# Substitutions in a nanobody against human T cell receptor alpha variable 26-1

Target, human T cell receptor alpha variable 26-1: KTTQPTSMDCAEGRAANLPCNHSTISGNEYVYWYRQIHSQGPQYIIHGLKNNETNEMASLIITEDRKSSTLILPHATLRDTAVYYCIVRV

Starting nanobody (both chains numbered sequentially): QVQLVESGGGMVQPGGSLRLSCAASGFTGPIVLESWVRRAPGKGPEWVSTIIVDNGRANYADSVKGRFTISRDNAKNTLYLQMNSLKPEDTALYYCAALGPGEPPAHWGQGTQVTVSS

Modelled complex:
């Protein structure tokens, strides 16, 4: 119950929007976002069930039908360049 | 007490092969992502490969694509890195890192040394 990894090269000073499609998501599954930065280990970003979420790193916008979501990095910099993973799970 | 223990490192000639293992124990929840990261002498950490545990999809650094394969034996809770066509540039201390669900930081092993030289 995972979705496809997305690589992102970040441009300084602009929001980055990363989409995730999860049309088969069940009612008890969360949407998790993680990333792998090239000079570090894997990192947790954010997760949500059905409400939009925001933390110091990112916002997660989940559609009303829960079939898709978007990770928003409001002020992406070169330090946010990574492989990003959208993972659906309990 | 979470433990990640790497093994399988050693000395090998250029063109040779090694298989690294990383045995995981002590996790209270499922591992979600696992990565190999290496540190060459005098350099900072360099990501090598990541696997998504539940579906087996993997990503690789460009420097190792086609030569290295990450895999996992879920029954043994063990991560592997098959390294073929080794080059002197692959000489490094190889660490595994594992990340569970939620907000916990990634857990790291102590590393296993790989040395590729004539």
């Amino acid at each position: 119950k995972t979705t496809q990894p997305t690589s992102m090269d970040c441009a300084e000073g602009r929001a980055a929007n990363l989409p995730c499609n999860h049309s088969t998501i069940s009612g008890n599954e969360y949407v998790y976002w993680y990333r792998q930065i090239h000079s570090q280990g894997p990192q947790y970003i954010i997760h949500g069930l059905k409400n939009n979420e925001t933390n110091e790193m990112a916002s997660l916008i989940i559609t009303e039908d829960r079939k898709s979501s978007t990770l928003i990095l409001p002020h992406a910099t070169l330090r946010d360049t990574a492989v990003y993973y959208c993972i659906v799970r309990v | 007490q979470v433990q990640l223990v790497e093994s399988g490192g050693g000395m090998v000639q250029p063109g040779g092969s090694l298989r690294l293992s990383c045995a995981a124990s002590g996790f209270t929840g499922p591992i979600v992502l696992e990565s190999w990261v290496r540190r060459a002498p005098g350099k900072g950490p360099e990501w090598v490969s990541t696997i998504i545990v539940d579906n087996g999809r993997a990503n690789y650094a460009d420097s190792v694509k086609g030569r290295f394969t990450i895999s996992r034996d879920n029954a043994k809770n063990t991560l592997y890195l098959q390294m073929n066509s080794l080059k002197p540039e692959d000489t490094a201390l190889y660490y595994c890192a594992a990340l569970g669900p939620g907000e916990p930081p990634a857990h790291w092993g102590q590393g296993t040394q790989v040395t590729v030289s004539s």

Every structure and binding outcome described here was predicted by computation, and none was measured.

## P30E

The binder substitution P30E ranked about level with the starting design, which remained the incumbent. In CDR1, proline had only grazed target R89, whereas glutamate formed a salt bridge with it. The charges were complementary, but contacts lost elsewhere, including that of binder W108 with target Q40, may have offset any benefit.

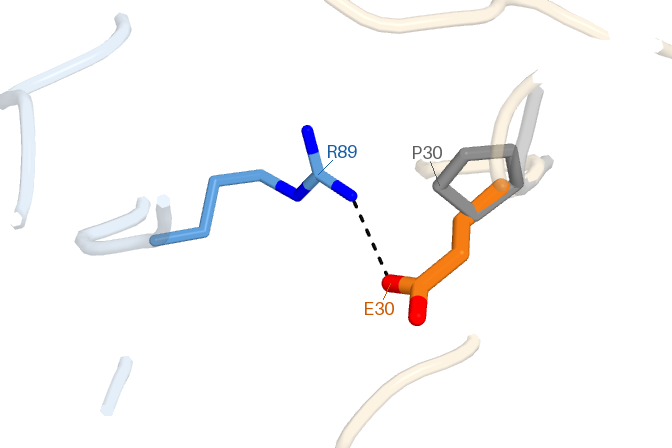
P30E beside target R89, with the old side chain in gray, the new one in orange and the target in blue. These views use one predicted model apiece and draw its polar contacts as dashes; the text follows the consensus of the predictions, so the two can differ.

## G102F

G102F left computed binding essentially unchanged. The CDR3 glycine had lain at the edge of target Y32, Y34 and Y44, and phenylalanine settled against Y32. This aromatic pairing came with shifts elsewhere, including separation of binder L33 from target I87, and was not retained.

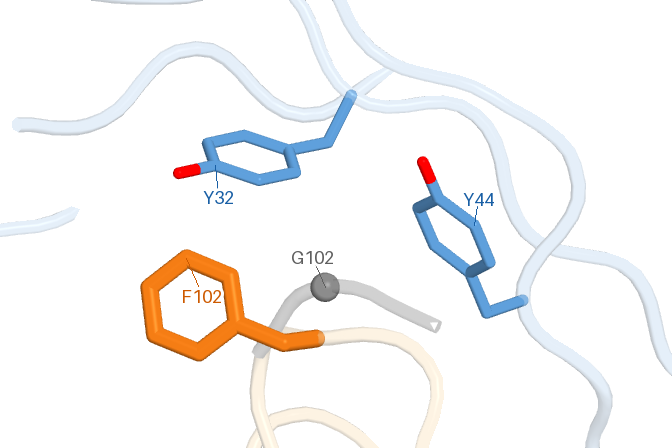
G102F with target Y32 and Y44.

## G102L/A106S

The G102L/A106S variant was predicted to bind about as well as the incumbent and was set aside. Within CDR3, leucine reached target Y44 and H47, while serine kept alanine's contact with target P42 and added a hydrogen bond to its backbone. Binder L33 again parted from target I87, possibly cancelling these additions.

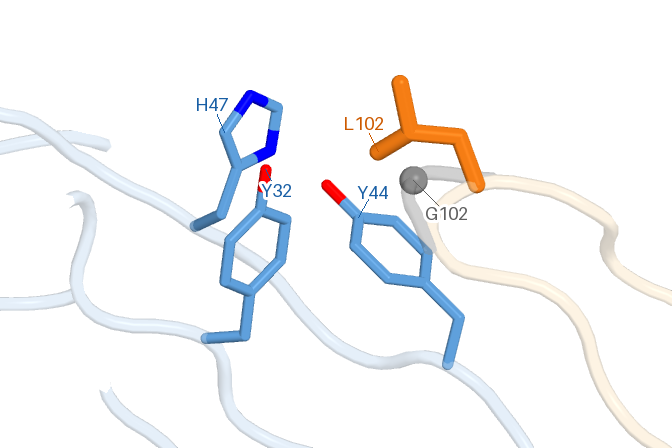
G102L with target Y32, Y44 and H47.

## V32E/N59Y

V32E/N59Y ranked far worse, and the model could not place this binder reliably. In the incumbent, CDR1 V32 rested against target Y34, I87 and R89, and CDR2 N59 hydrogen-bonded to target Y85. Burying a charge in a largely hydrophobic patch or replacing a compact amide with a bulky ring could each have been disruptive, but their effects were not separated.

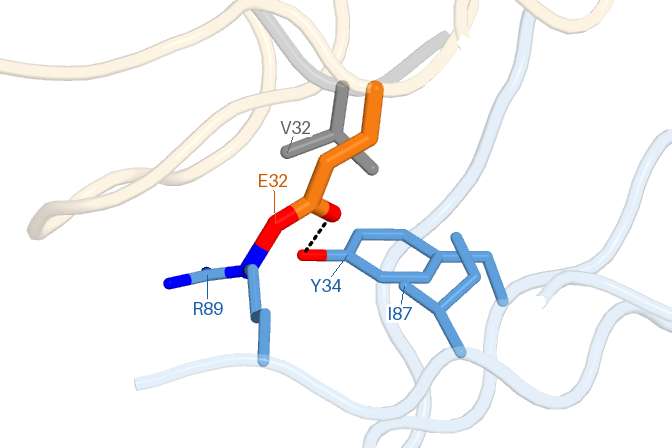
V32E with target Y34, I87 and R89.

## R57Y

With R57Y, the ranking hardly moved and the incumbent stood. The CDR2 arginine had leaned on target Q4, and tyrosine covered both Q4 and P5. Broader contact with the target's N-terminal segment apparently offered little.

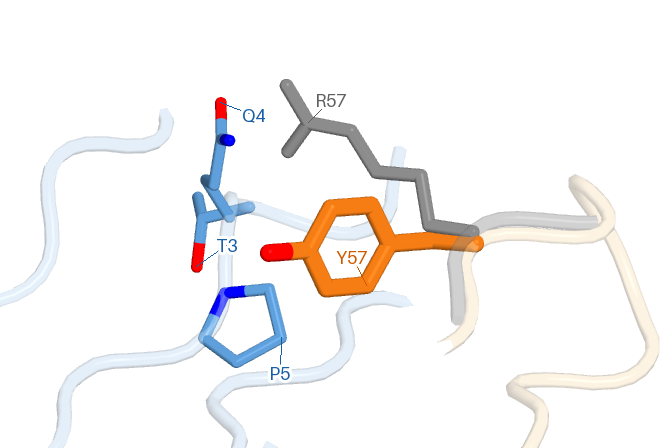
R57Y with target T3, Q4 and P5.

## R57L/P101W

By the model, R57L/P101W was about as likely to bind as the incumbent, which was kept. Leucine traded arginine's contact with target Q4 for one with P5. In CDR3, proline had skimmed target Y32, Y34 and R89, while the larger tryptophan lay against R89 and V90. Losses elsewhere, including the hydrogen bond from binder N59 to target Y85, may have balanced the added surface.

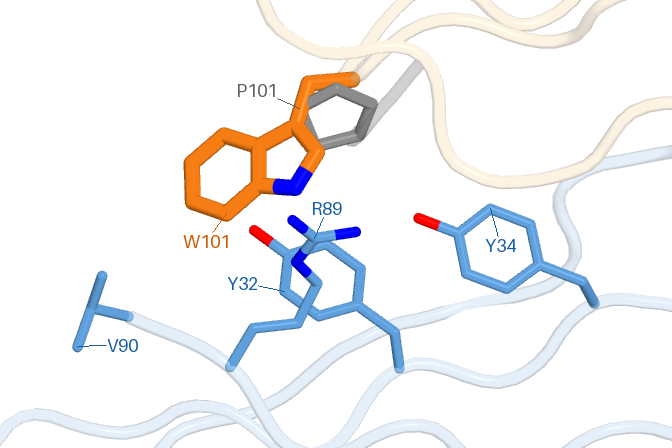
P101W with target Y32, Y34, R89 and V90.

## P104T/A106S

P104T/A106S was predicted to bind better and became the incumbent. Neither proline nor threonine at CDR3 position 104 engaged the target consistently. At 106, a serine hydrogen bond to the backbone of target P42 replaced alanine's nonpolar contact. The same bond had brought no net gain in G102L/A106S, so removing the proline may have helped the loop settle, although neither substitution was tested alone.

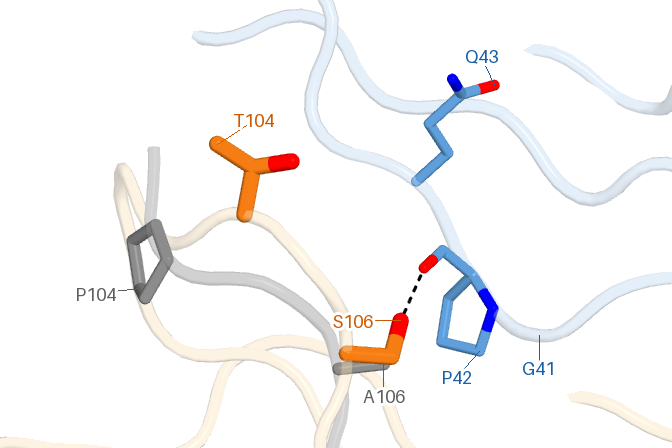
P104T and A106S with target G41, P42 and Q43.

## N55S/G102L

Computed binding went up slightly with N55S/G102L, and both substitutions were carried forward. In CDR2, the shorter serine gave up asparagine's hydrogen bond to target T3. Leucine at 102 nestled against target Y32, Y44 and H47, a ring-lined patch that glycine had scarcely reached. A hydrophobic side chain plausibly suited this site, but the variant did not establish which substitution produced the small gain.

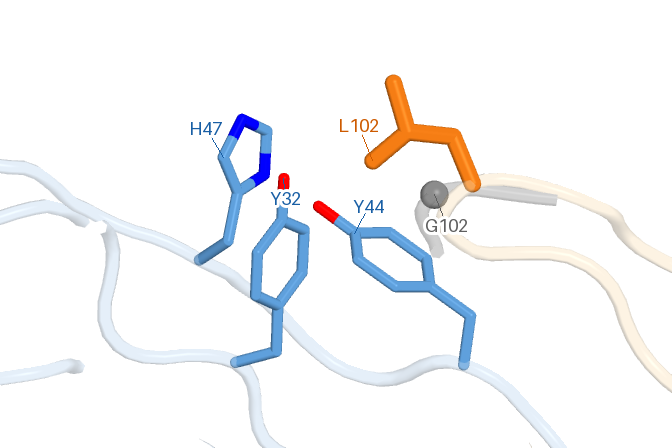
G102L with target Y32, Y44 and H47.

## R57G

R57G made no appreciable difference to the ranking and was not adopted. Arginine by now only brushed target Q4, and glycine made no lasting contact, while binder I52 and S55 gained contact with target T3. The side chain at 57 thus appeared dispensable.

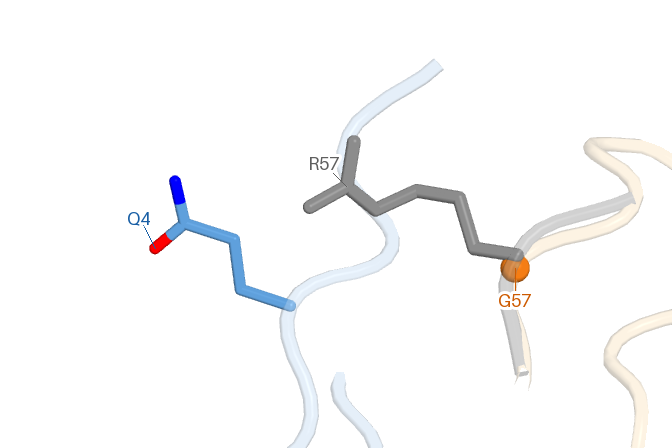
R57G with target Q4.

## G29E

The G29E variant ranked alongside the incumbent without displacing it. Neither glycine nor glutamate at this CDR1 position held a contact with the target, so the added charge had no evident partner. Elsewhere, binder L99 regained target Y44, and binder D54 lost a salt bridge with target R89.

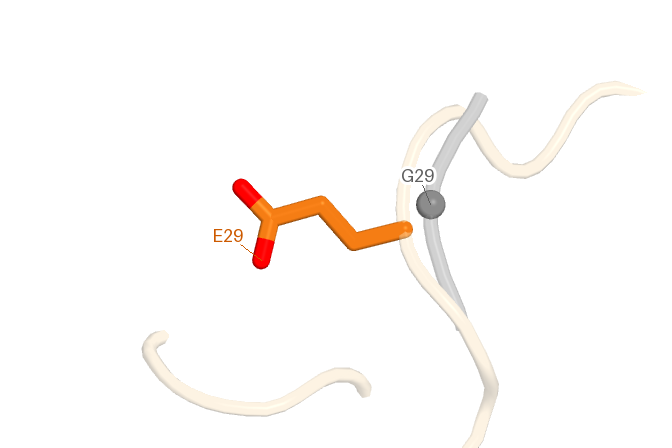
G29E, with no target residue near enough to be drawn.

## G100T

Predicted binding held steady with G100T, and the incumbent was unchanged. Like the CDR3 glycine it replaced, threonine made only glancing contact with target Y34. Its hydroxyl and methyl groups seemed to be accommodated without finding a useful partner.

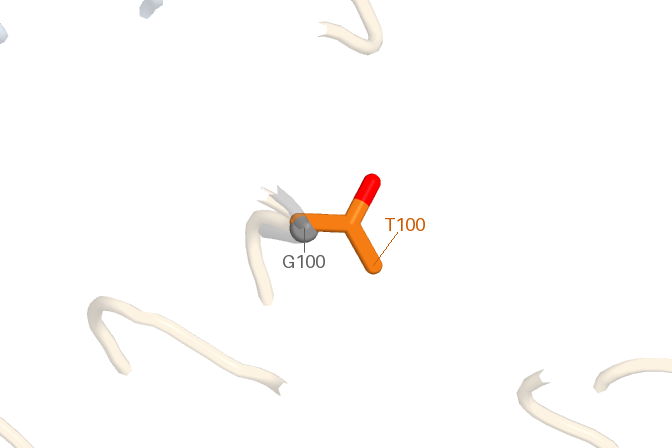
G100T, with no target residue within drawing range.

## L99Y

L99Y was far less likely to bind, by the model, and yielded no dependable arrangement of the complex. The CDR3 leucine had fitted among target Y34, P42 and Q43. Because this substitution was made alone, the loss could be assigned to it. The site probably lacked room for a longer, rigid ring with a polar tip.

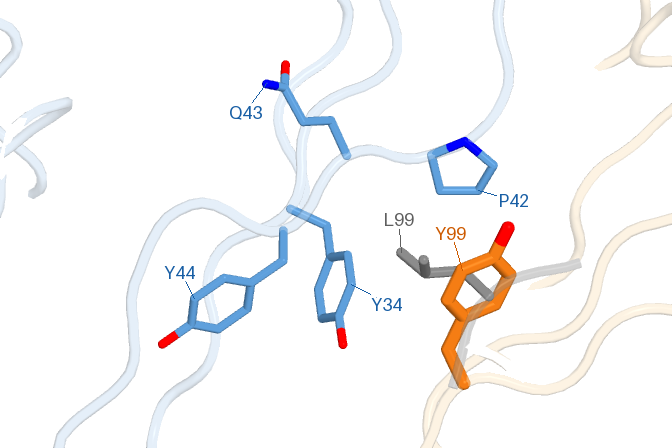
L99Y with target Y34, P42, Q43 and Y44.

## R57G/L102G

Computed binding went down with R57G/L102G. Glycine at 57 removed a marginal contact with target Q4, while glycine at 102 surrendered leucine's close fit against target Y32, Y44 and H47. Hydrogen bonds from binder W47 to target H38 and from binder N59 to target Y85 also disappeared. Since R57G alone had been neutral on this incumbent, removal of the leucine was the likely cause.

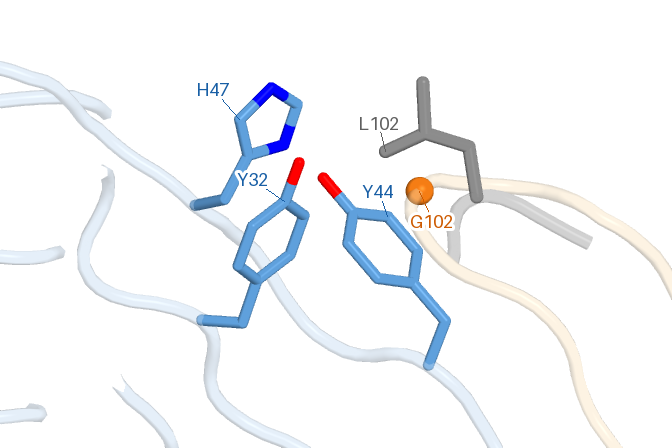
L102G with target Y32, Y44 and H47.

## P105N

P105N ranked better and took over as the incumbent. Neither residue at this CDR3 position had a persistent target contact, suggesting an indirect effect. Nearby, binder E103 gained a main-chain hydrogen bond with the backbone of target Y44, and binder I52 met target I87. Proline restricts backbone geometry, so its removal may have let CDR3 align with the target strand carrying Y44.

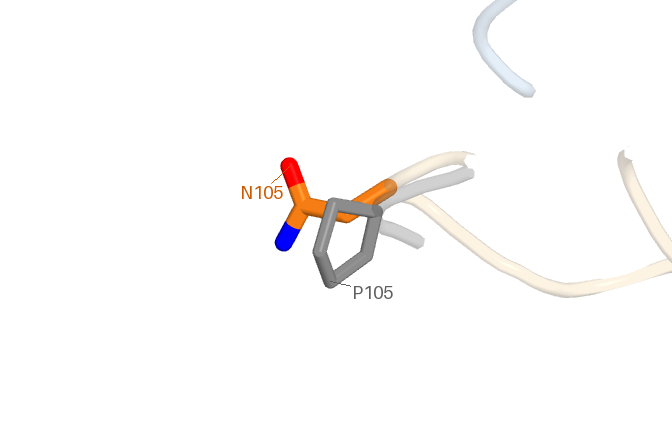
P105N, with no target residue close enough to appear.

## G29E/L102D

The G29E/L102D variant was predicted to bind worse. Binder position 29 still had no stable partner. Aspartate at 102 hydrogen-bonded to target Y32 but lost leucine's packing across Y32, Y44 and H47, and binder W47 came away from target H38. G29E had been neutral on the previous incumbent, which suggested that a short, charged side chain at 102 was a poor replacement for a hydrophobic one.

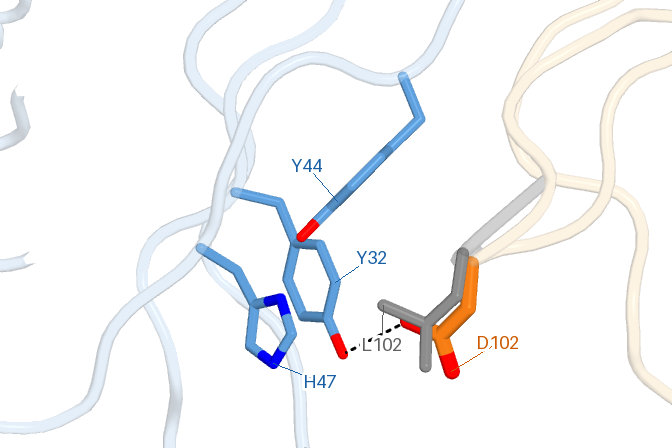
L102D with target Y32, Y44 and H47.

## R57G/T104I

R57G/T104I ranked much like the incumbent and was not kept. Glycine dropped arginine's faint contacts with target T2 and Q4. Isoleucine, like threonine, remained on the fringe of target Q43 and Y44, so its greater hydrophobicity probably had little to act on.

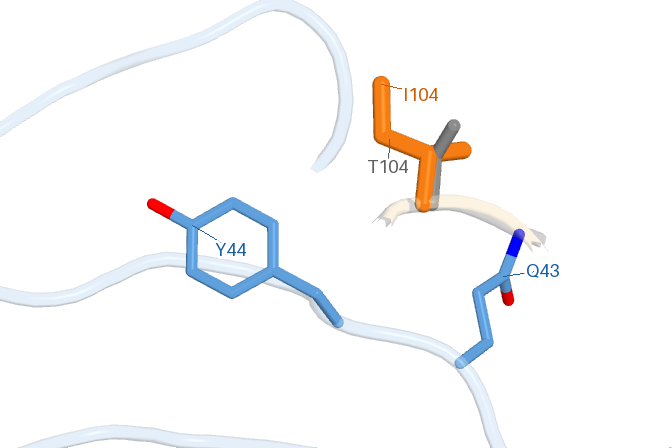
T104I with target Q43 and Y44.

## Final design and target preferences

The best design overall carried N55S/G102L/P104T/P105N/A106S. It ranked far better than the start, and its interface was predicted with moderate confidence.

Final nanobody: QVQLVESGGGMVQPGGSLRLSCAASGFTGPIVLESWVRRAPGKGPEWVSTIIVDSGRANYADSVKGRFTISRDNAKNTLYLQMNSLKPEDTALYYCAALGPLETNSHWGQGTQVTVSS

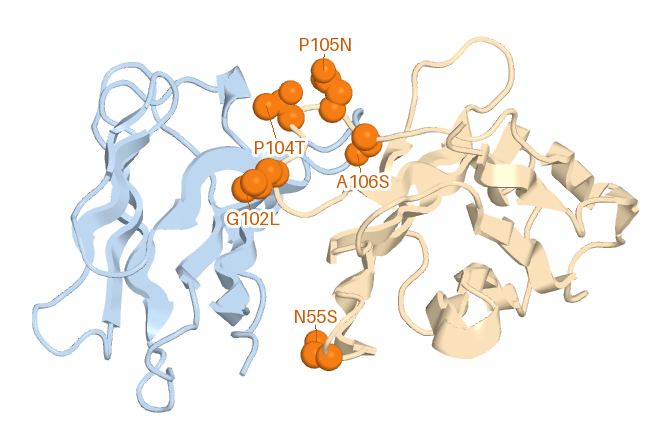
The final complex, with the target in pale blue, the binder in pale orange and side chains differing from the start as orange spheres.

The predictions favored aliphatic binder side chains against the target's tyrosine-rich face. Binder V32, L33 and L99 gathered around target Y34, binder L33 and I52 covered target Y85 and I87, and binder L102 lay against target Y32, Y44 and H47. Framework residues P45, W47 and W108 lined the target loop from H38 to G41.

Compact polar side chains complemented this packing. Binder S35 and T50 hydrogen-bonded to target Q36, binder N59 to target Y85, and binder S106 to the backbone of target P42, while binder D54 paired with target R89. The preferred designs also lacked proline at 104 and 105, perhaps freeing the CDR3 backbone to bond with target Y44.

Substitutions tried at binder positions 29, 30, 57, 100 and 101 brought no predicted advantage. The predictions argued against tyrosine at 99, the V32E/N59Y combination and, by inference from paired substitutions, glycine or aspartate in place of L102.